The target is the flagellar FliJ protein from Campylobacterota: MIKEIHVKQIRIRYIRVLEKFFTRTVSLLKLENFDHELFKKRTLKNYEEMQKAEEIELYSSYMTDVKNFIEKTMQFVNEHSKTFENERAILLKDANLLQKEKKSQSYSKDKHKHKKFNDEY

The starting nanobody, numbered sequentially along its chain, is: QVQLQESGGGLVQAGGSLRLSCAKSGRGTVVLAMGWFRQAPGKEREFVAAISLFGGRTNYADSVKGRFTILRDKGMNTAYLQMNSLEPEDTAVYYCAASTIITDGSEEYDFWGQGTQVTVSS

Co-folded model of the target and the binder:
């Protein structure tokens, strides 16, 4: 139905926005000359941009873990750590685990003729 | 600076319902959770309910479970407290609070509203 198609499109857009935040955060964390003040500033900007998207319920364990990563990131940004050294290490470890989780989900879906729009970010 | 403005308080009959609203404004600080507290005359302020703004997880004081529901809008700027089956013991000033950390309870709220009176007549 038309309403069901719009809900699906909203969900796909929301997933894309969340994964974009994740990807941008990982890129910032991996910068060779990491500067935690720059990280905070850009992460706050990216968080504000992400919040503009229409929010909708997500069901996968992977997307739940992505949302938890985003929340932990923002809590660390708020905590005003002097070096952000421990926080960076934690976030990089979590990001690595999330990337492995996504590959496992994609492999499973390839095995089952995986659909593009729920898993393609 | 985060500012919180409560509204929706008033007088209601026992068994009735009331919906409180709390509007968040201000820039530069990320609010991760909002909550409601209440303070009756002669008593300490007590936790009522909390919601994480991004994840949507909720928690309630035992005294209000099943009767009160905390909600937020899509823009993450407003929290609501839907209060049903109100009892005279719910009479209090209700305060909205906001936190810069993820919290599910009564601790670590950085910003507070001025309060709105809820009076439940028997």
């Amino acid at each position: 139905m038309i309403k069901e198609i719009h809900v699906k499109q909203i969900r796909i857009r929301y997933i894309r926005v969340l994964e974009k935040f994740f990807t941008r955060t990982v890129s910032l964390l991996k910068l060779e000359n990491f500067d935690h003040e720059l990280f905070k500033k850009r992460t706050l900007k990216n968080y504000e941009e992400m919040q503009k998207a229409e929010e909708i319920e997500l069901y996968s364990s992977y997307m739940t873990d992505v949302k938890n990563f985003i929340e932990k990131t923002m809590q660390f940004v708020n905590e005003h750590s002097k070096t952000f050294e421990n926080e960076r290490a934690i976030l990089l470890k979590d990001a690595n685990l999330l990337q492995k989780e996504k590959k496992s989900q994609s492999y499973s879906k390839d095995k089952h003729k995986h659909k593009k729009f729920n898993d393609e970010y | 600076q985060v500012q919180l403005q409560e509204s929706g308080g008033g007088l209601v009959q026992a068994g009735g319902s009331l919906r409180l609203s709390c509007a968040k404004s201000g820039r530069g600080t990320v609010v991760l959770a909002m909550g409601w507290f209440r303070q009756a005359p002669g008593k300490e302020r007590e936790f009522v309910a909390a919601i994480s703004l991004f994840g949507g997880r909720t928690n309630y004081a035992d005294s209000v479970k099943g009767r009160f529901t905390i909600l937020r809008d899509k823009g993450m700027n407003t929290a609501y407290l839907q209060m049903n089956s109100l009892e005279p013991e719910d009479t209090a000033v209700y305060y909205c609070a906001a936190s810069t950390i993820i919290t599910d309870g009564s601790e670590e709220y950085d910003f507070w509203g001025q309060g709105t009176q809820v009076t439940v007549s028997s």

All structures and verdicts on binding here are computed predictions, and none has been tested in the lab.

## Round 1: R57 and T100

The nanobody's R57, in CDR2, forms a salt bridge with FliJ's E71, while T100, in CDR3, rests against FliJ's N78 and makes a backbone hydrogen bond to it. What does R57->E/T100->I do?

The pair is predicted to destabilize the complex, and no reliable pose emerges. Facing one glutamate with another may be the problem, though either mutation could be responsible. The starting design remains the template, the best so far, on which each round builds.

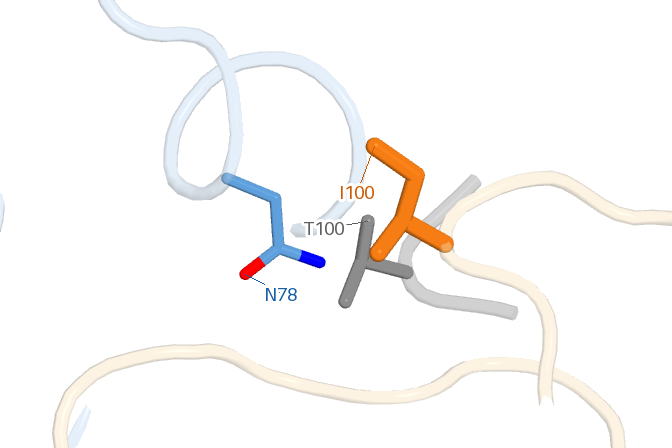
T100->I beside FliJ's N78, with the old side chain in gray, the new one in orange and the target in blue. Throughout, dashed lines are the polar contacts of just the one model drawn; the text follows the consensus of the predictions, so the two can differ.

## Round 2: G55

G55 in CDR2 hydrogen bonds to FliJ's E71 through its backbone. What happens when G55->L gives it a side chain?

Leucine is predicted to stabilize the complex and joins the template. It lies against FliJ's K67 and E71, probably using the hydrocarbon stems that these residues carry beneath their charged tips.

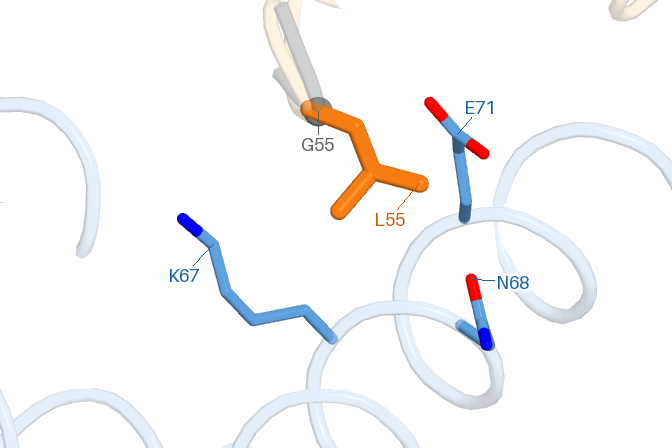
G55->L with FliJ's K67, N68 and E71.

## Round 3: V30

In CDR1, V30 nestles against FliJ's Y47 and M74, and its backbone hydrogen bonds to the target's N78. How does V30->W fare?

It is predicted to destabilize the complex severely, so valine stays. No dependable pose is found, but tryptophan is plausibly too bulky for this spot.

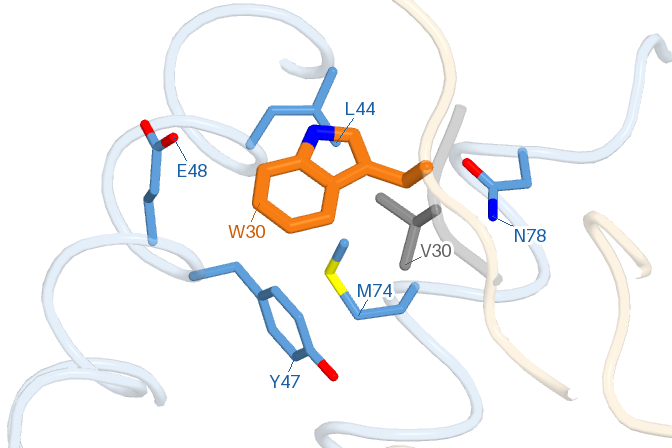
V30->W among FliJ's L44, Y47, E48, M74 and N78.

## Round 4: L55 and I102

L55 leans on FliJ's K67 and E71. I102, in CDR3, also touches E71 and makes a backbone hydrogen bond to the target's Q75. What comes of L55->S/I102->P?

Predicted stability is essentially unchanged, and the template is kept. S55 hydrogen bonds to E71 through both backbone and side chain, while P102 contacts E71 and Q75 without the old hydrogen bond. Gains and losses may cancel.

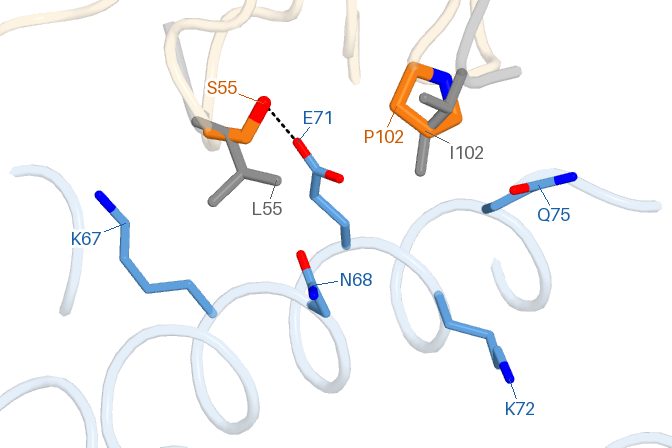
L55->S/I102->P with FliJ's K67, N68, E71, K72 and Q75.

## Round 5: V30

V30 offers a small nonpolar surface to FliJ's Y47 and M74. What if V30->D puts a charge there?

The prediction is a strongly destabilized complex with no trustworthy pose, and the mutation is dropped. Aspartate is close to valine in size, so the likely cost is pulling a charge out of water into nonpolar surroundings.

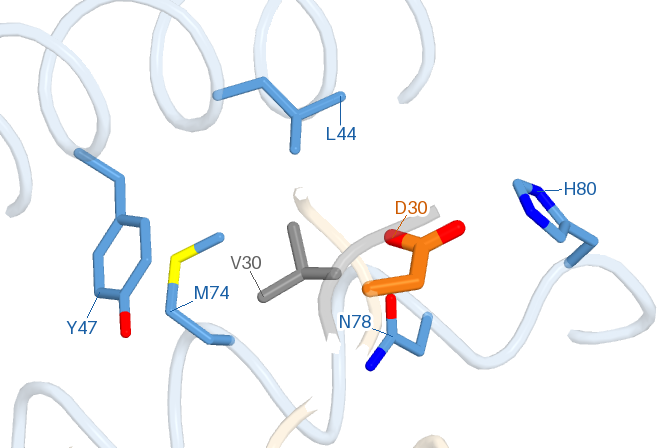
V30->D laid onto the template's pose, near FliJ's L44, Y47, M74, N78 and H80.

## Round 6: L55

L55 covers parts of FliJ's K67 and E71. How does an aromatic ring, L55->F, compare?

Phenylalanine is predicted to destabilize the complex, so leucine remains. The ring touches the same target residues, and the contacts alone do not explain the difference.

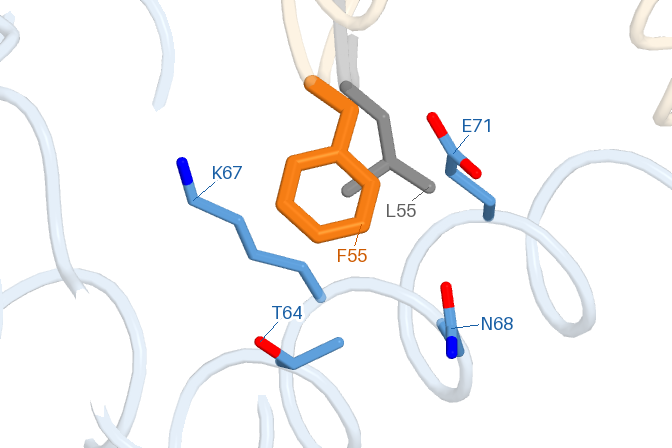
L55->F with FliJ's T64, K67, N68 and E71.

## Round 7: V30

V30->I adds a single carbon to the side chain that meets FliJ's Y47 and M74. Does that matter?

It does: the mutation is predicted to destabilize the complex and is set aside. I30 keeps those contacts and the backbone bond to the target's N78, and it also reaches FliJ's L44. The extra contact does not pay off, perhaps because valine already fills the comfortable space.

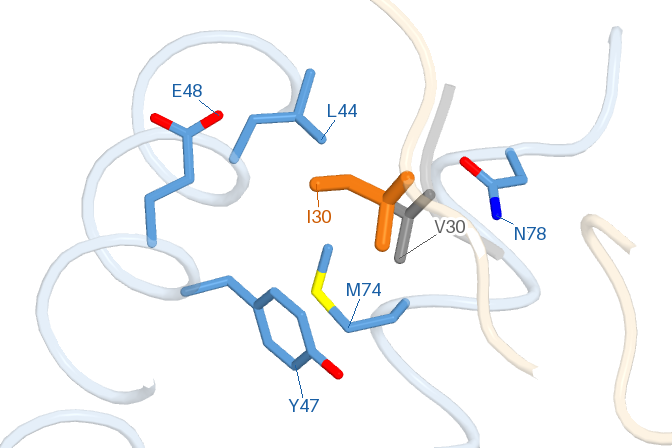
V30->I among FliJ's L44, Y47, E48, M74 and N78.

## Round 8: F54

F54 in CDR2 sits among FliJ's L18, Y47, M50, K67, I70 and E71. What is the effect of F54->E?

A large destabilization is predicted, without a credible pose, and the template keeps phenylalanine. Although K67 offers a positive charge, the patch is mostly hydrophobic. A carboxylate would probably be costly to bury there and could repel E71.

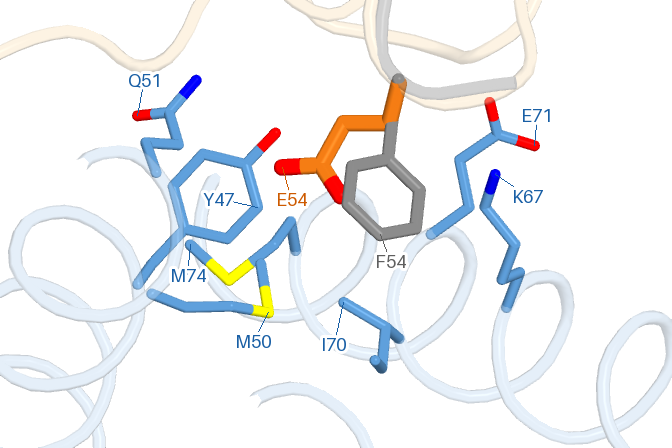
F54->E laid onto the template's pose, with FliJ's Y47, M50, Q51, K67, I70, E71 and M74.

## Round 9: I101

I101 in CDR3 rests on FliJ's Q75. What changes with the smaller, more polar side chain of I101->T?

The complex is predicted to be about as stable as before, and the template stands. T101 only grazes Q75, which suggests that isoleucine's contact contributes little.

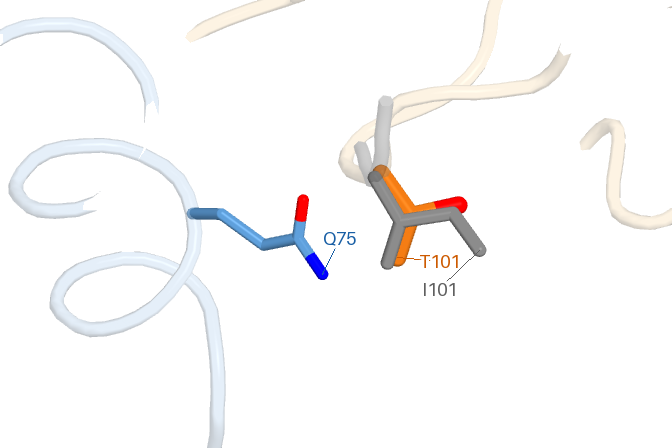
I101->T beside FliJ's Q75.

## Round 10: F54

The ring of F54 contacts FliJ's L18, Y47, M50, K67, I70 and E71. What happens when F54->I trades it for a branched chain?

This mutation is predicted to stabilize the complex and is carried forward. I54 gives up L18 and M50 but holds on to the rest. A compact hydrophobic group may settle more easily against the helices while preserving the nonpolar character that glutamate lacks.

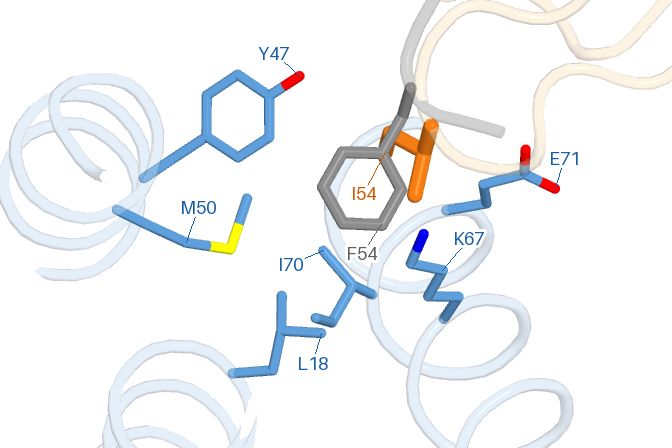
F54->I among FliJ's L18, Y47, M50, K67, I70 and E71.

## Round 11: S52 and I101

S52 in CDR2 hardly reaches FliJ's E71, and I101 lies against the target's Q75. Where does S52->K/I101->F lead?

Together they are predicted to stabilize the complex, and both enter the template. K52 forms a salt bridge with E71, and F101 rests on Q75. Elsewhere, the nanobody's framework residue M76 gains contact with FliJ's Q51, while its L32 loses the target's M74 and its L55 loses a backbone hydrogen bond to E71. The charge pair, the broader ring or both could account for the gain.

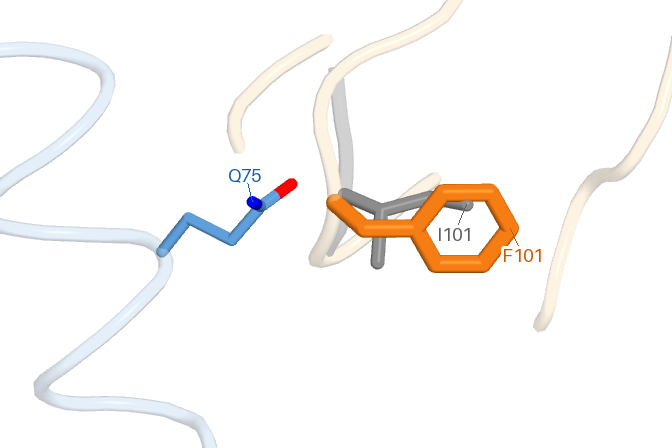
I101->F beside FliJ's Q75.

## Round 12: V30 and F101

V30 still touches FliJ's Y47 and M74, and F101 meets the target's Q75. How does V30->H/F101->L turn out?

The pair is predicted to destabilize the complex sharply and is discarded. H30 keeps the backbone bond to FliJ's N78 but contacts the target's L44 and N78 in place of Y47 and M74. L101 stays on Q75, the nanobody's L32 regains M74, and its K52 loses the salt bridge. Earlier rounds make histidine the likelier cause, though this one cannot separate the two.

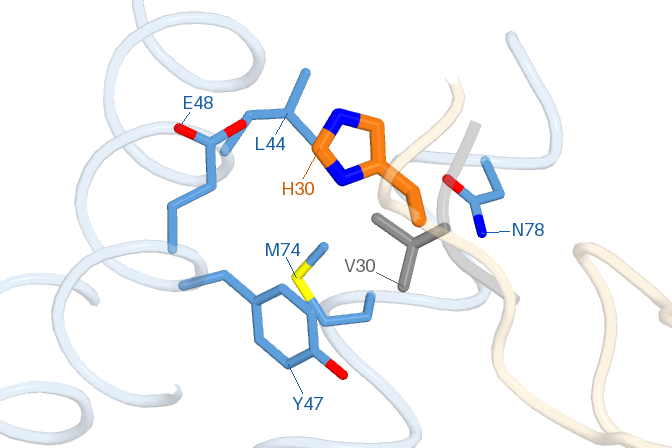
V30->H among FliJ's L44, Y47, E48, M74 and N78.

## Round 13: L32

L32 in CDR1 presses against FliJ's Q75. What does L32->S do?

Serine is predicted to destabilize the complex greatly, leaving no reliable pose, so leucine is retained. Leucine may fill and shield more of the interface than its contact with Q75 suggests.

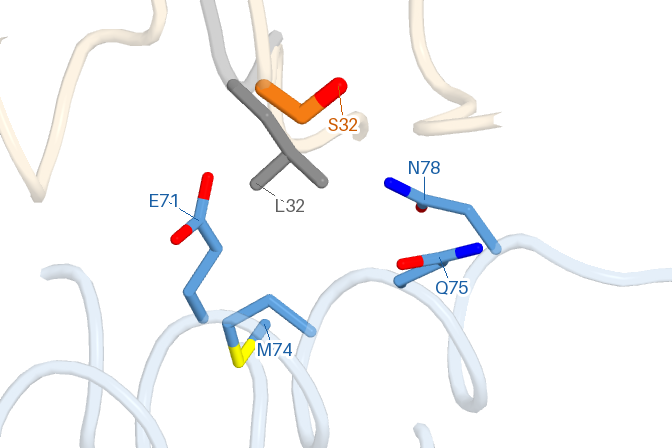
L32->S with FliJ's E71, M74, Q75 and N78.

## Round 14: L55

In the current template, L55 leans on FliJ's K67. What about L55->Y, which brings both a ring and a hydroxyl?

The complex is predicted to be destabilized, and the template is unchanged. Y55 leaves K67 for the target's N68 and E71, hydrogen bonding to N68. Taken with the phenylalanine result, this hints that large, rigid rings fit poorly here.

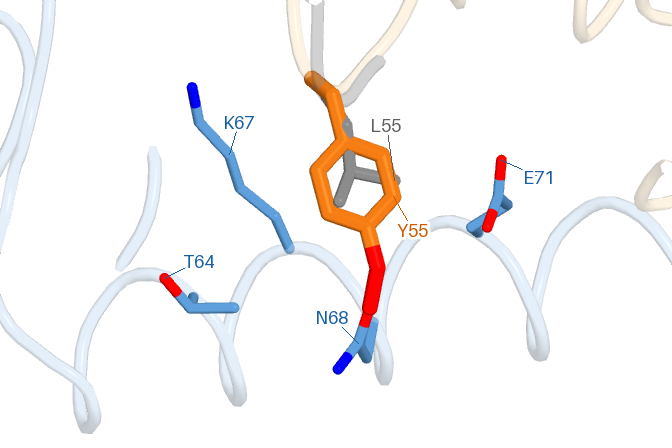
L55->Y with FliJ's T64, K67, N68 and E71.

## Round 15: L32

L32->T replaces the leucine on FliJ's Q75 with a residue one methyl group larger than serine. How does the complex respond?

Heavy destabilization is predicted, with no convincing pose, and leucine stays. Both short polar replacements fare badly, which points to a need for leucine's reach, its hydrophobicity or both.

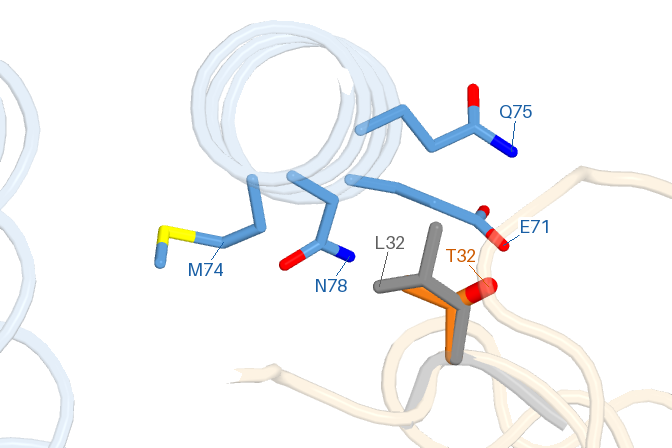
L32->T with FliJ's E71, M74, Q75 and N78.

## Round 16: G28 and T29

In CDR1, G28 only brushes FliJ's L44, and T29 makes similarly faint contact with the target's N78. What follows from G28->T/T29->P?

These mutations are predicted to stabilize the complex, and both are kept. T28 still just skims L44, but P29 now sits against N78, and the nanobody's R27 gains contact with L44. Removing a glycine and adding a proline both restrict the backbone, so the pair may hold the loop in a shape that suits the target.

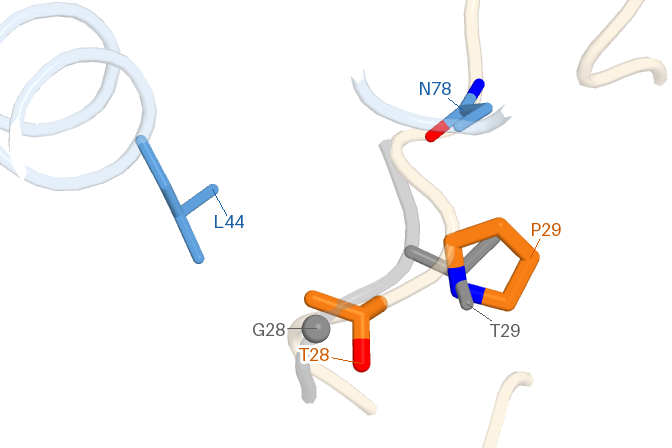
G28->T/T29->P with FliJ's L44 and N78.

## What FliJ wants from a binder

The best design carries G28->T/T29->P/S52->K/F54->I/G55->L/I101->F: QVQLQESGGGLVQAGGSLRLSCAKSGRTPVVLAMGWFRQAPGKEREFVAAIKLILGRTNYADSVKGRFTILRDKGMNTAYLQMNSLEPEDTAVYYCAASTFITDGSEEYDFWGQGTQVTVSS

Its complex is predicted to be far more stable than the starting one, and its interface is modelled with confidence.

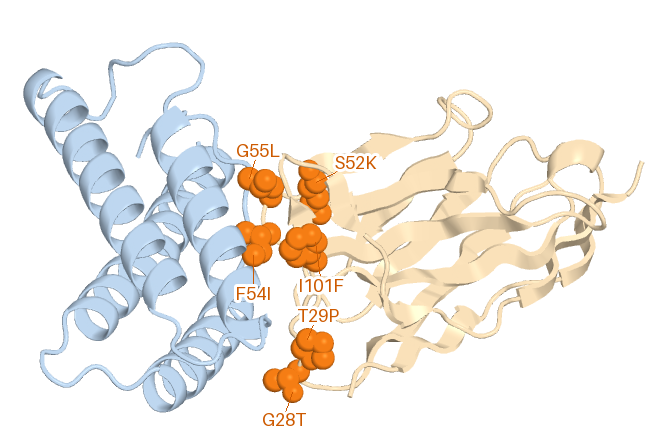
The whole final complex, with FliJ in pale blue, the nanobody in pale orange and the side chains that differ from the start as orange spheres.

The predictions favor modestly sized hydrophobic side chains laid against FliJ's helices. In CDR1, that means V30 on the target's Y47 and M74, and L32 on its Q75. In CDR2, it means I54 among the target's Y47, K67, I70 and E71, with L55 on K67, although serine at 55 does about as well when paired with proline at 102.

Polar contacts surround this core in the final model. The nanobody's V30 and T100 make backbone hydrogen bonds to FliJ's N78, and its I102 makes one to Q75. Its R27 and R72 form salt bridges with the target's E48 and E55, respectively. T28 with P29 and K52 with F101 are favored as pairs, with no single mutation earning the credit, and the K52 salt bridge is not among the final model's contacts.

The predictions argue against enlarging or charging the nanobody's position 30, placing short polar residues at 32, burying an acid at 54 or adding an aromatic ring at 55. They also disfavor R57->E/T100->I as a pair. On this surface, a side chain that fits appears to count for more than one that reaches extra neighbors.